# Substitutions in a minibinder against D-alanyl carrier protein

The target is the D-alanyl carrier protein of Bacillus licheniformis.

Target sequence: MDFNQEVLSVLAEVCQDDIVKENPDIDIFEEGILDSFGTVELLLAFESHFNITVPITEFDRDAWNTPNQIIKQLNELR

Starting binder sequence: SLIPFDFKNVNPDSVKRVLDEYAKKIEEAAGDYERVMLIVRDLVKLRERILEEAKKRNPELGEEIKRAIGEGRKKLSEIVDRILQ

Predicted starting complex, target first:
Amino acid sequence: MDFNQEVLSVLAEVCQDDIVKENPDIDIFEEGILDSFGTVELLLAFESHFNITVPITEFDRDAWNTPNQIIKQLNELR
Amino acid sequence: SLIPFDFKNVNPDSVKRVLDEYAKKIEEAAGDYERVMLIVRDLVKLRERILEEAKKRNPELGEEIKRAIGEGRKKLSEIVDRILQ
């Protein structure tokens, strides 16, 4: 499974919703799929699964708001 | 962990109690963003340990613990949303 597919799997697990795989341009915050607690869980999952640390202060809802943008951001950090 | 958990007593009630303790610590840390993040990080790590131990013991206990974690998550989400807004 490639990295982008792994990111989608982690997102779907944290969000408890496979829509992130089916529509990777969905805005997960505007659609209510991920909240503040879920965001913390997601960043911790990125650290656990990918060894990538994203400080919550760098998590910009406008730049990290879709699965595809999250994938882009994580690829730039790896 | 910031809140000790008795791994001799892995059951839904003990999980609910420890999650309530974390909720209390998070509320007490309101206004201290870094402190809240440390508490949540510790909670997530402990939660993972508890679920893994439950699964090792038997699949039915694993499912019971998973459900208790899910129920506790809803309350925690409400608290964190209030605090981080």
């Amino acid at each position: 499974m490639d990295f982008n597919q792994e990111v989608l799997s982690v997102l779907a697990e944290v969000c408890q919703d496979d829509i992130v795989k089916e529509n990777p341009d969905i805005d997960i915050f505007e659609e209510g799929i991920l909240d503040s607690f879920g965001t913390v869980e997601l960043l911790l999952a990125f650290e656990s699964h990918f060894n990538i640390t994203v400080p919550i202060t760098e998590f910009d809802r406008d730049a990290w708001n879709t699965p595809n943008q999250i994938i882009k951001q994580l690829n730039e950090l790896r | 962990s910031l809140i000790p958990f008795d791994f001799k007593n892995v059951n839904p009630d003990s999980v609910k109690r420890v999650l309530d303790e974390y909720a209390k610590k998070i509320e007490e840390a309101a206004g201290d963003y870094e402190r809240v993040m440390l508490i949540v990080r510790d909670l997530v790590k402990l939660r993972e340990r508890i679920l893994e131990e439950a699964k090792k013991r038997n699949p039915e206990l694993g499912e019971e613990i998973k459900r208790a974690i899910g129920e506790g998550r809803k309350k925690l989400s409400e608290i964190v949303d209030r605090i981080l807004q």

All structures and outcomes here are computed predictions, assessed at the binding interface, and none is measured.

## M to R at position 37, L to I at position 76

Binder M37, in helix 2, rests on target V40 and I56, while L76, in helix 3, rests on target F37. The predicted outcome is a large gain in affinity, and this variant becomes the baseline.

R37 lies against target L44 and forms a salt bridge with E47, and I76 keeps the F37 contact. Arginine probably suits a hydrophobic patch with an acidic edge, though neither substitution is tested alone.

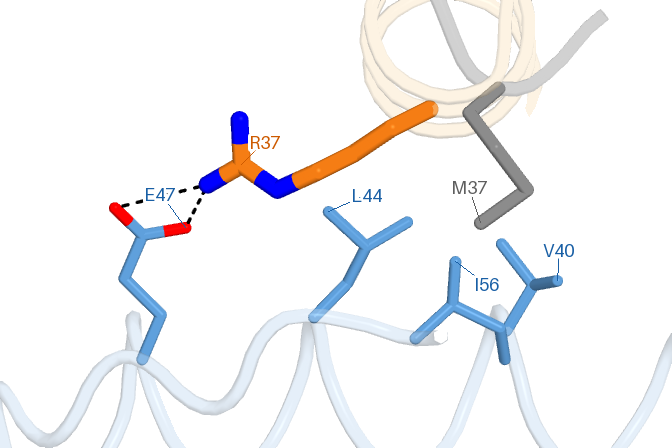
M to R at position 37 near target V40, L44, E47 and I56, with the old side chain gray, the new one orange and target residues blue. Each close-up shows one of several predicted models, with close polar atoms joined by dashes; only those that persist from model to model count as bonds in the text.

## N to G at position 58

Binder N58 sits in a loop and has no lasting target contact. The substitution strengthens predicted binding and joins the baseline.

G58 makes no contact either, but binder R37 and S77 gain hydrogen bonds to the backbone of target V54 and F37, respectively. Glycine's flexibility may let the helices settle differently.

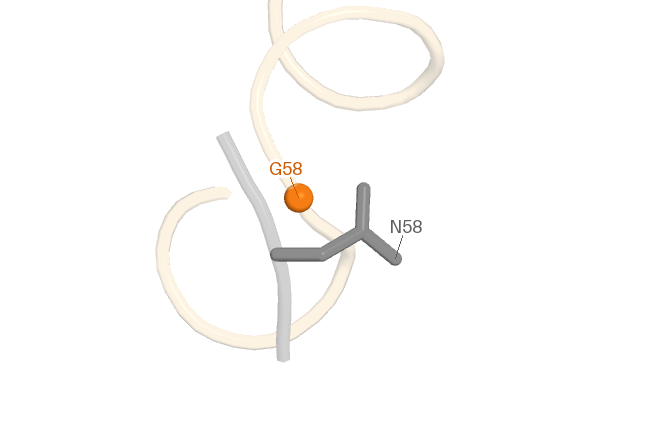
N to G at position 58, with the old binder overlaid on the new pose and no target residue near enough to draw.

## R to E at position 37, L to I at position 84

Binder R37 bonds to target E47 and the V54 backbone, and L84, in helix 3, grazes target S36 and I56. With these substitutions in place, modelled binding is much weaker than for the baseline, which stands.

E37 trades those bonds for packing and a backbone hydrogen bond at target I56, which I84 only brushes. The likely cost is the charge reversal, since glutamate cannot pair with E47.

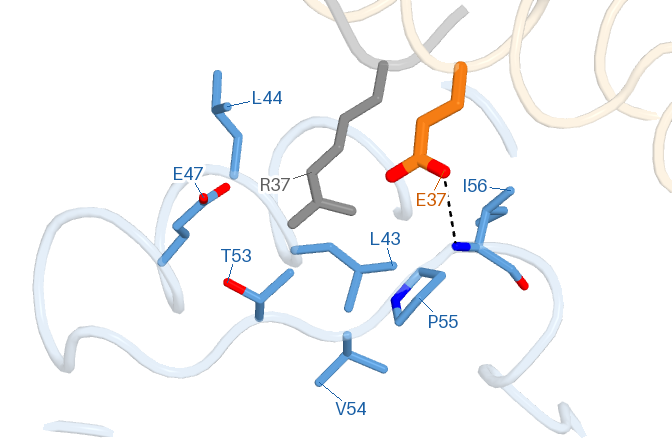
R to E at position 37 near target L44, E47, V54 and I56.

## Y to P at position 33, K to Q at position 45, Q to N at position 85

Binder Y33, in helix 2, covers target I56 and T57, while K45 and the terminal Q85 have no steady contacts. All told, this variant is predicted to bind more strongly, and it becomes the baseline.

P33 keeps both contacts, Q45 makes none, and N85 skims target S36 and R61. Binder E34 and L84 also engage target I56. Compact proline may allow a closer approach, but the credit cannot be divided.

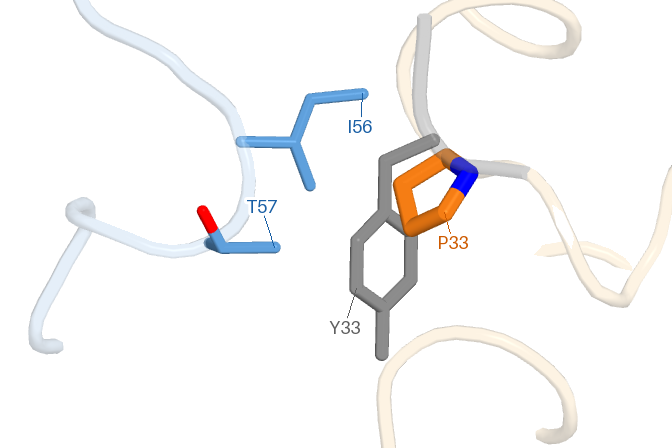
Y to P at position 33 beside target I56 and T57.

## R to T at position 41, L to M at position 43

In binder helix 2, R41 leans on target L44 and L43 on target F37. The prediction flags a large loss of affinity, so neither substitution is kept.

T41 and M43 retain those partners, but binder P33 and E34 lose their contacts in the target's I56 and T57 region. The changed side chains may shift how the helix sits.

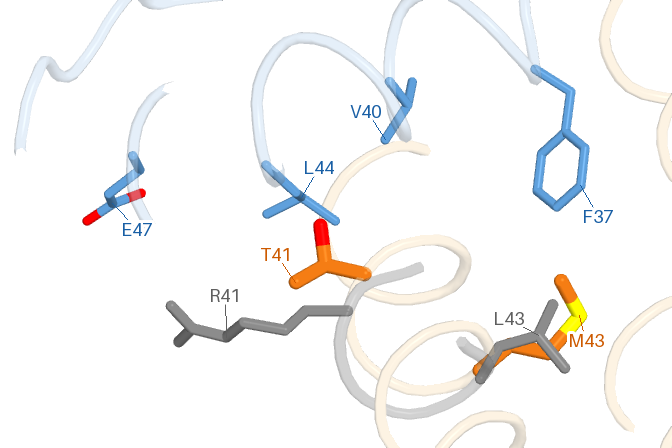
R to T at position 41 and L to M at position 43, near target F37, V40, L44 and E47.

## K to R at position 24, V to L at position 80, L to F at position 84

Binder K24, in helix 1, has no steady target contact. In helix 3, V80 touches target S36 and L84 touches target I56. According to the prediction, the variant holds the target better, and it becomes the baseline.

L80 reaches target F37 as well as S36, F84 stays on I56, and R24 makes no contact. Binder D81 gains a salt bridge with target R61. The larger hydrophobic side chains plausibly fill the interface more fully.

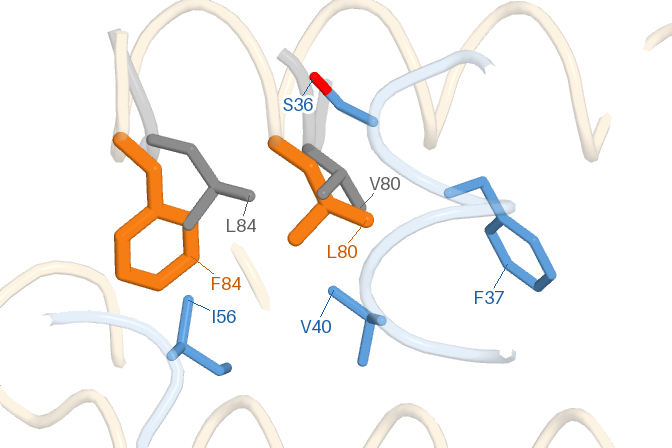
V to L at position 80 and L to F at position 84, near target S36, F37, V40 and I56.

## V to K at position 40, V to S at position 44, F to Y at position 84

Binder V40 and V44, in helix 2, both touch target F37, with V40 also meeting the target's own V40. Binder F84 lies on target I56. The predicted outcome is a steep drop in affinity, and the baseline stays.

The complex cannot be modelled reliably, so the new contacts are unknown. Placing charged and polar groups against a hydrophobic patch is a likely cause.

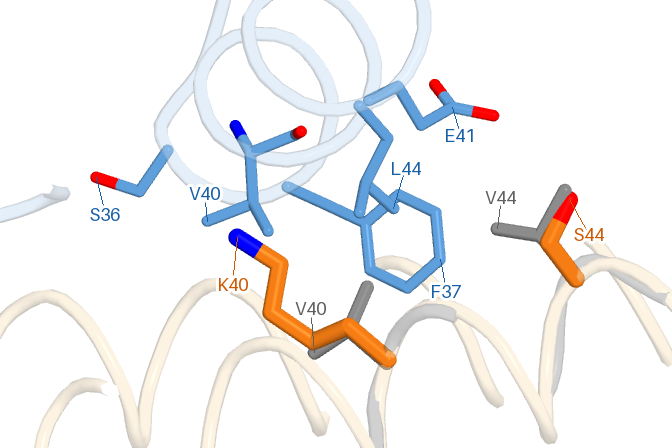
V to S at position 44 and V to K at position 40, overlaid on the earlier pose near target F37, V40, E41 and L44.

## E to K at position 34, R to E at position 37, V to M at position 40

Binder E34 grazes target P55, and V40 touches target F37 and V40. Binder R37 lies on target L44 and bonds to E47 and the L43 and V54 backbone. These substitutions weaken predicted binding and are dropped.

K34 has no steady contact, M40 keeps valine's partners, and E37 again turns to target I56. Losing arginine's bonds is the most plausible explanation.

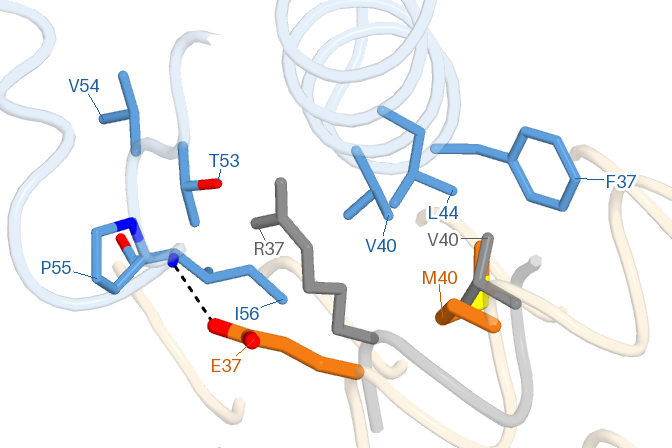
R to E at position 37 and V to M at position 40, near target F37, V40, L44 and I56.

## R to Y at position 37, L to S at position 80

Binder R37 holds target E47 and the nearby backbone, while L80 covers target S36 and F37. With this pair in place, computed binding is far weaker than for the baseline, which is retained.

Y37 touches target V40, L44 and I56 without arginine's polar bonds, and binder R41 also loses its salt bridge to E47. S80 keeps leucine's partners but offers less hydrophobic surface. Both substitutions may contribute.

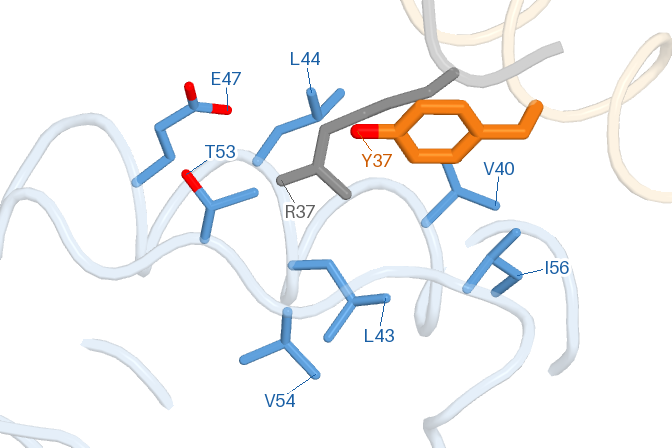
R to Y at position 37 near target V40, L44, E47 and I56.

## E to D at position 34, R to D at position 47, L to F at position 80

Binder E34 brushes target P55, R47 in helix 2 pairs with target E41, and L80 rests on target S36 and F37. Overall, the variant is expected to bind much more weakly and is set aside.

Neither aspartate makes a steady contact, although F80 adds one with target V40. The salt bridges from binder R73 to target D35 and binder D81 to target R61 also vanish. Lost charge pairing probably outweighs the extra packing.

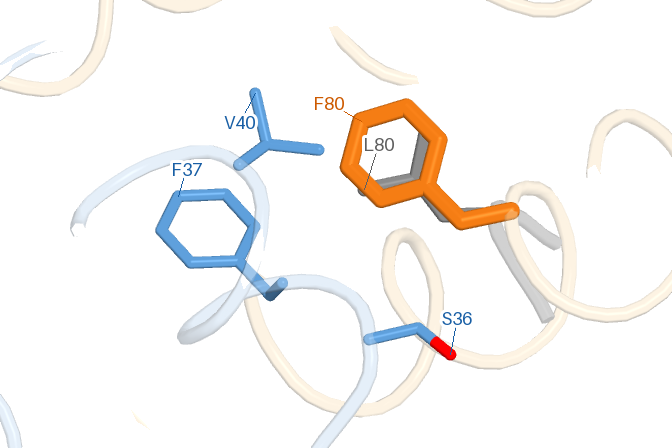
L to F at position 80 beside target S36, F37 and V40.

## E to D at position 34, L to Q at position 80

Binder E34 only skims target P55, whereas L80 sits against target S36 and F37. The prediction flags a loss of affinity, and the baseline is unchanged.

D34 has no lasting contact. Q80 hydrogen-bonds to the target S36 backbone but leaves F37, and binder S77 and N85 lose hydrogen bonds to target D35 and S36, respectively. A polar residue seems a poor match beside the aromatic ring.

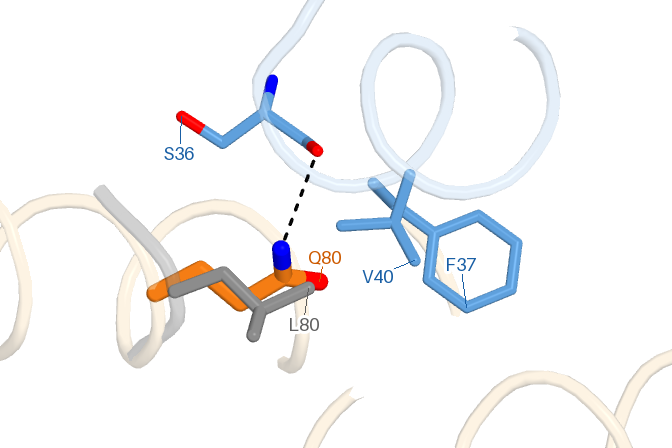
L to Q at position 80 near target S36, F37 and V40.

## R to H at position 37, R to Y at position 47, S to W at position 77

Binder R37 and R47 pair with target E47 and E41, respectively. Binder S77, in helix 3, touches target F37 and hydrogen-bonds to D35 and the S36 and F37 backbone. By the prediction, the variant is far worse at holding the target, so it is discarded.

No dependable pose emerges. Removing the arginines while crowding a serine site with tryptophan may be too disruptive, but the effects cannot be separated.

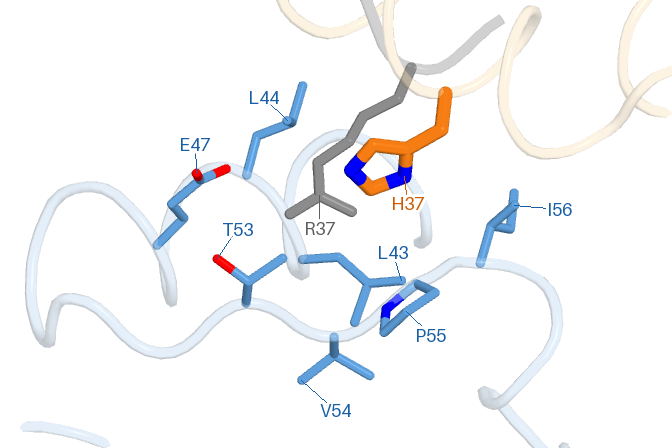
R to H at position 37 near target L43, L44, E47 and V54.

## R to K at position 73, D to P at position 81

In binder helix 3, R73 lies on target F37 and bridges D35 and E41, while D81 bonds to target S36 and R61. The predicted outcome is a large loss of affinity, leaving the baseline in place.

K73 keeps F37 and E41 but misses D35, and P81 merely rests on S36. Lysine probably cannot span both acids, and proline, besides losing aspartate's bonds, may distort the helix.

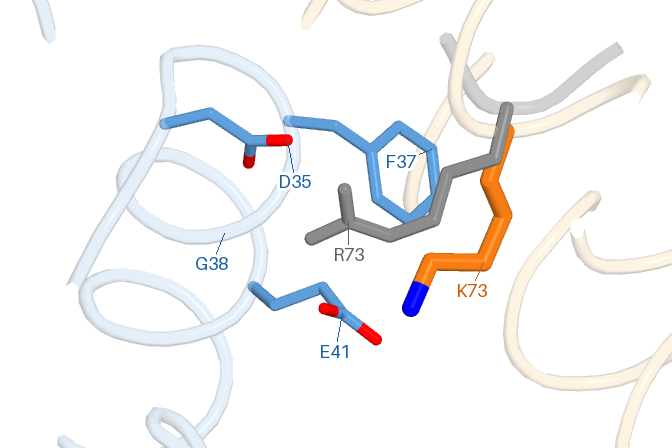
R to K at position 73 near target D35, F37, G38 and E41.

## V to M at position 40, V to I at position 44

Binder V40 contacts target F37 and V40, and binder V44 contacts target F37. The substitutions leave predicted binding about as it is and are not adopted.

M40 keeps the same partners and I44 adds target E41, while binder R37 loses its hydrogen bond to the target L43 backbone. These sites appear to tolerate somewhat larger hydrophobic residues.

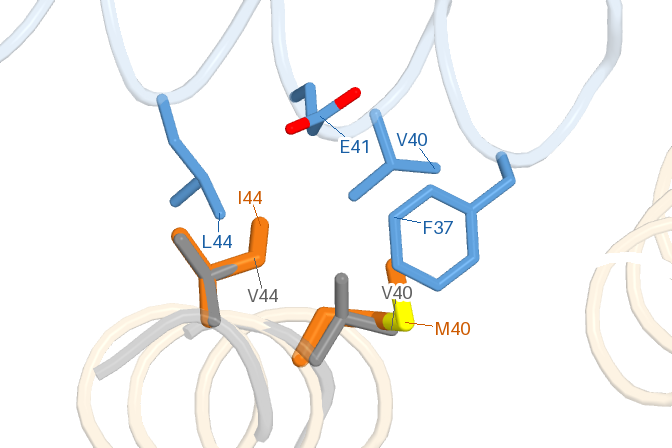
V to M at position 40 and V to I at position 44, near target F37, V40, E41 and L44.

## L to Q at position 80

Binder L80 packs against target S36 and F37. With only this substitution in place, modelled binding is weaker than for the baseline, so leucine stays.

Q80 again exchanges the F37 contact for a hydrogen bond to the S36 backbone, and binder S77 and N85 lose the same bonds as before. Glutamine alone can therefore account for the earlier result with D34. The new bond apparently does not repay what is lost.

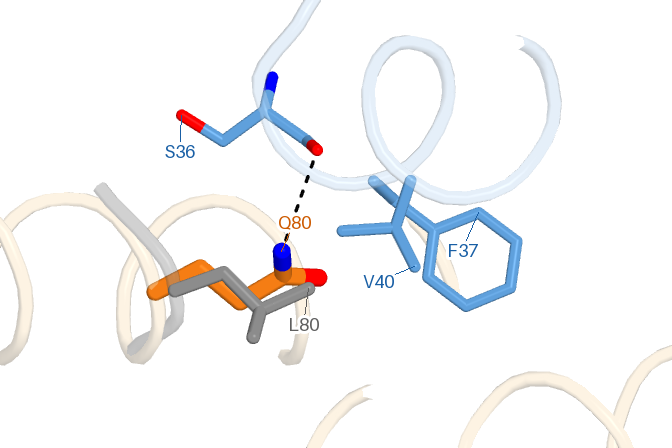
L to Q at position 80 beside target S36, F37 and V40.

## R to Y at position 37, R to I at position 41, L to I at position 80

Binder R37 and R41 both lie on target L44 and pair with E47, while L80 touches target S36 and F37. Taken together, the substitutions give much weaker predicted binding and are not kept.

Y37 rests on target V40 and I56, I41 on L44, and I80 on S36 alone. Both salt bridges to E47 and some F37 packing are gone, which likely explains the drop.

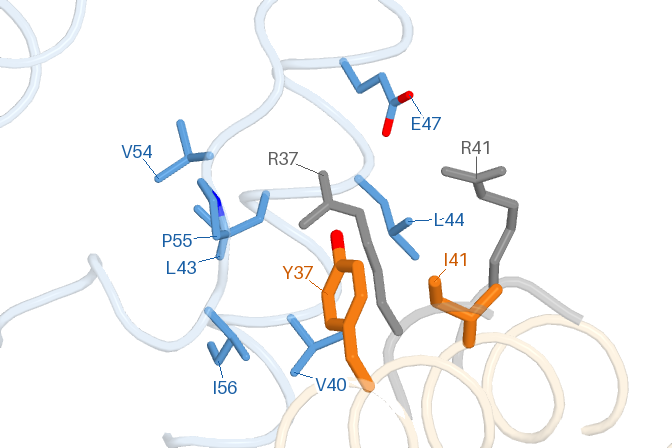
R to Y at position 37 and R to I at position 41, near target V40, L44, E47 and I56.

## R to K at position 41, R to Y at position 73, D to E at position 81

Binder R41 pairs with target E47, R73 with target D35 and E41, and D81 with target R61, alongside a hydrogen bond to S36. The prediction flags a major loss of affinity, and the baseline holds.

K41 and Y73 keep only their packing on target L44 and F37, respectively. E81 still bonds to target S36 but misses R61 and approaches the like-charged D35. Preserving charge is apparently insufficient when side-chain geometry changes.

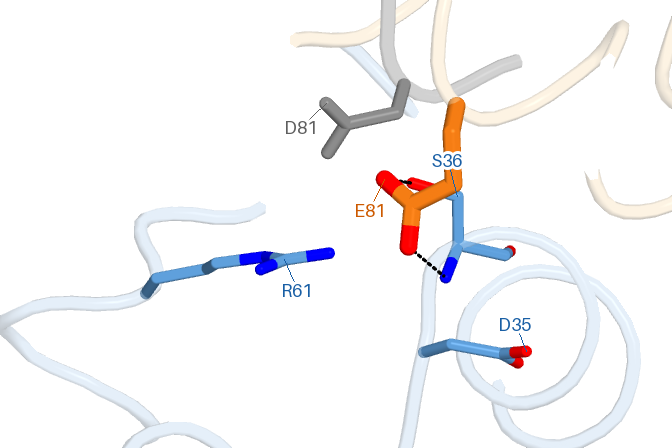
D to E at position 81 near target D35, S36 and R61.

## R to Y at position 37, R to E at position 41

Binder R37 and R41 share target L44 and E47, and R37 also bonds to the target backbone. According to the prediction, this variant is worse at holding the target, and it is not adopted.

Y37 spreads over target V40, L43, L44 and I56, while binder E41 touches L44 but brings a negative charge near E47. Broad tyrosine packing may partly offset the lost bonds, although the contacts do not clearly explain why the loss is milder than in the other Y37 variants.

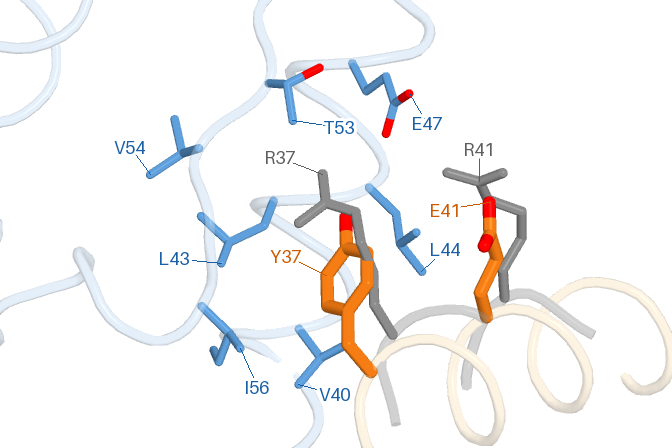
R to Y at position 37 and R to E at position 41, near target V40, L43, L44, E47 and I56.

## The resulting binder

The best design is the baseline carrying R24, P33, R37, Q45, G58, I76, L80, F84 and N85. Its interface is confidently modelled, and it is predicted to bind far more strongly than the starting binder.

Final sequence: SLIPFDFKNVNPDSVKRVLDEYARKIEEAAGDPERVRLIVRDLVQLRERILEEAKKRGPELGEEIKRAIGEGRKKISEILDRIFN

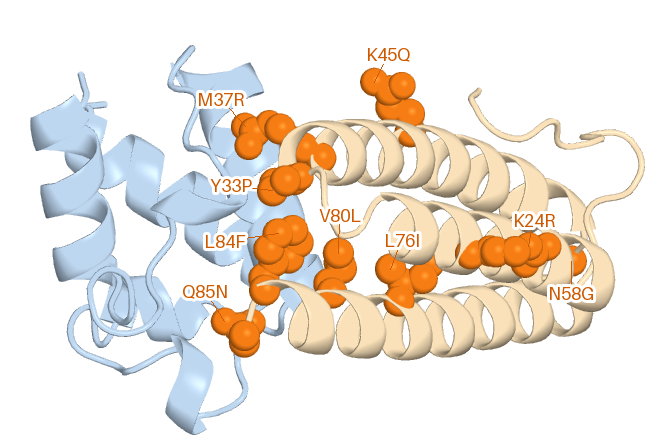
The whole final complex, with the target pale blue, the binder pale orange and side chains that differ from the start as orange spheres.

## What the target wants from a binder

The predictions favor hydrophobic packing around target F37, supplied by binder V40, L43, V44, I76 and L80. Position 80 does best with leucine among the variants tried, while positions 40 and 44 tolerate methionine and isoleucine together. Binder P33 and F84 cover target T57 and I56, respectively.

Around this patch, the predictions favor arginines facing the target's acids: binder R37 and R41 for E47, R47 for E41, and R73 for D35 and E41. Short polar side chains complete the interface, with binder S77 bonding to target D35 and the adjacent backbone, D81 to S36 and R61, and N85 to S36. Glycine at binder position 58 appears to help indirectly.

The modelled results argue against acidic residues at binder positions 37, 41 and 47, polar residues at 40, 44 and 80, and replacing any interface arginine, even with lysine. Most of these substitutions appear only in combination, so their individual costs remain uncertain.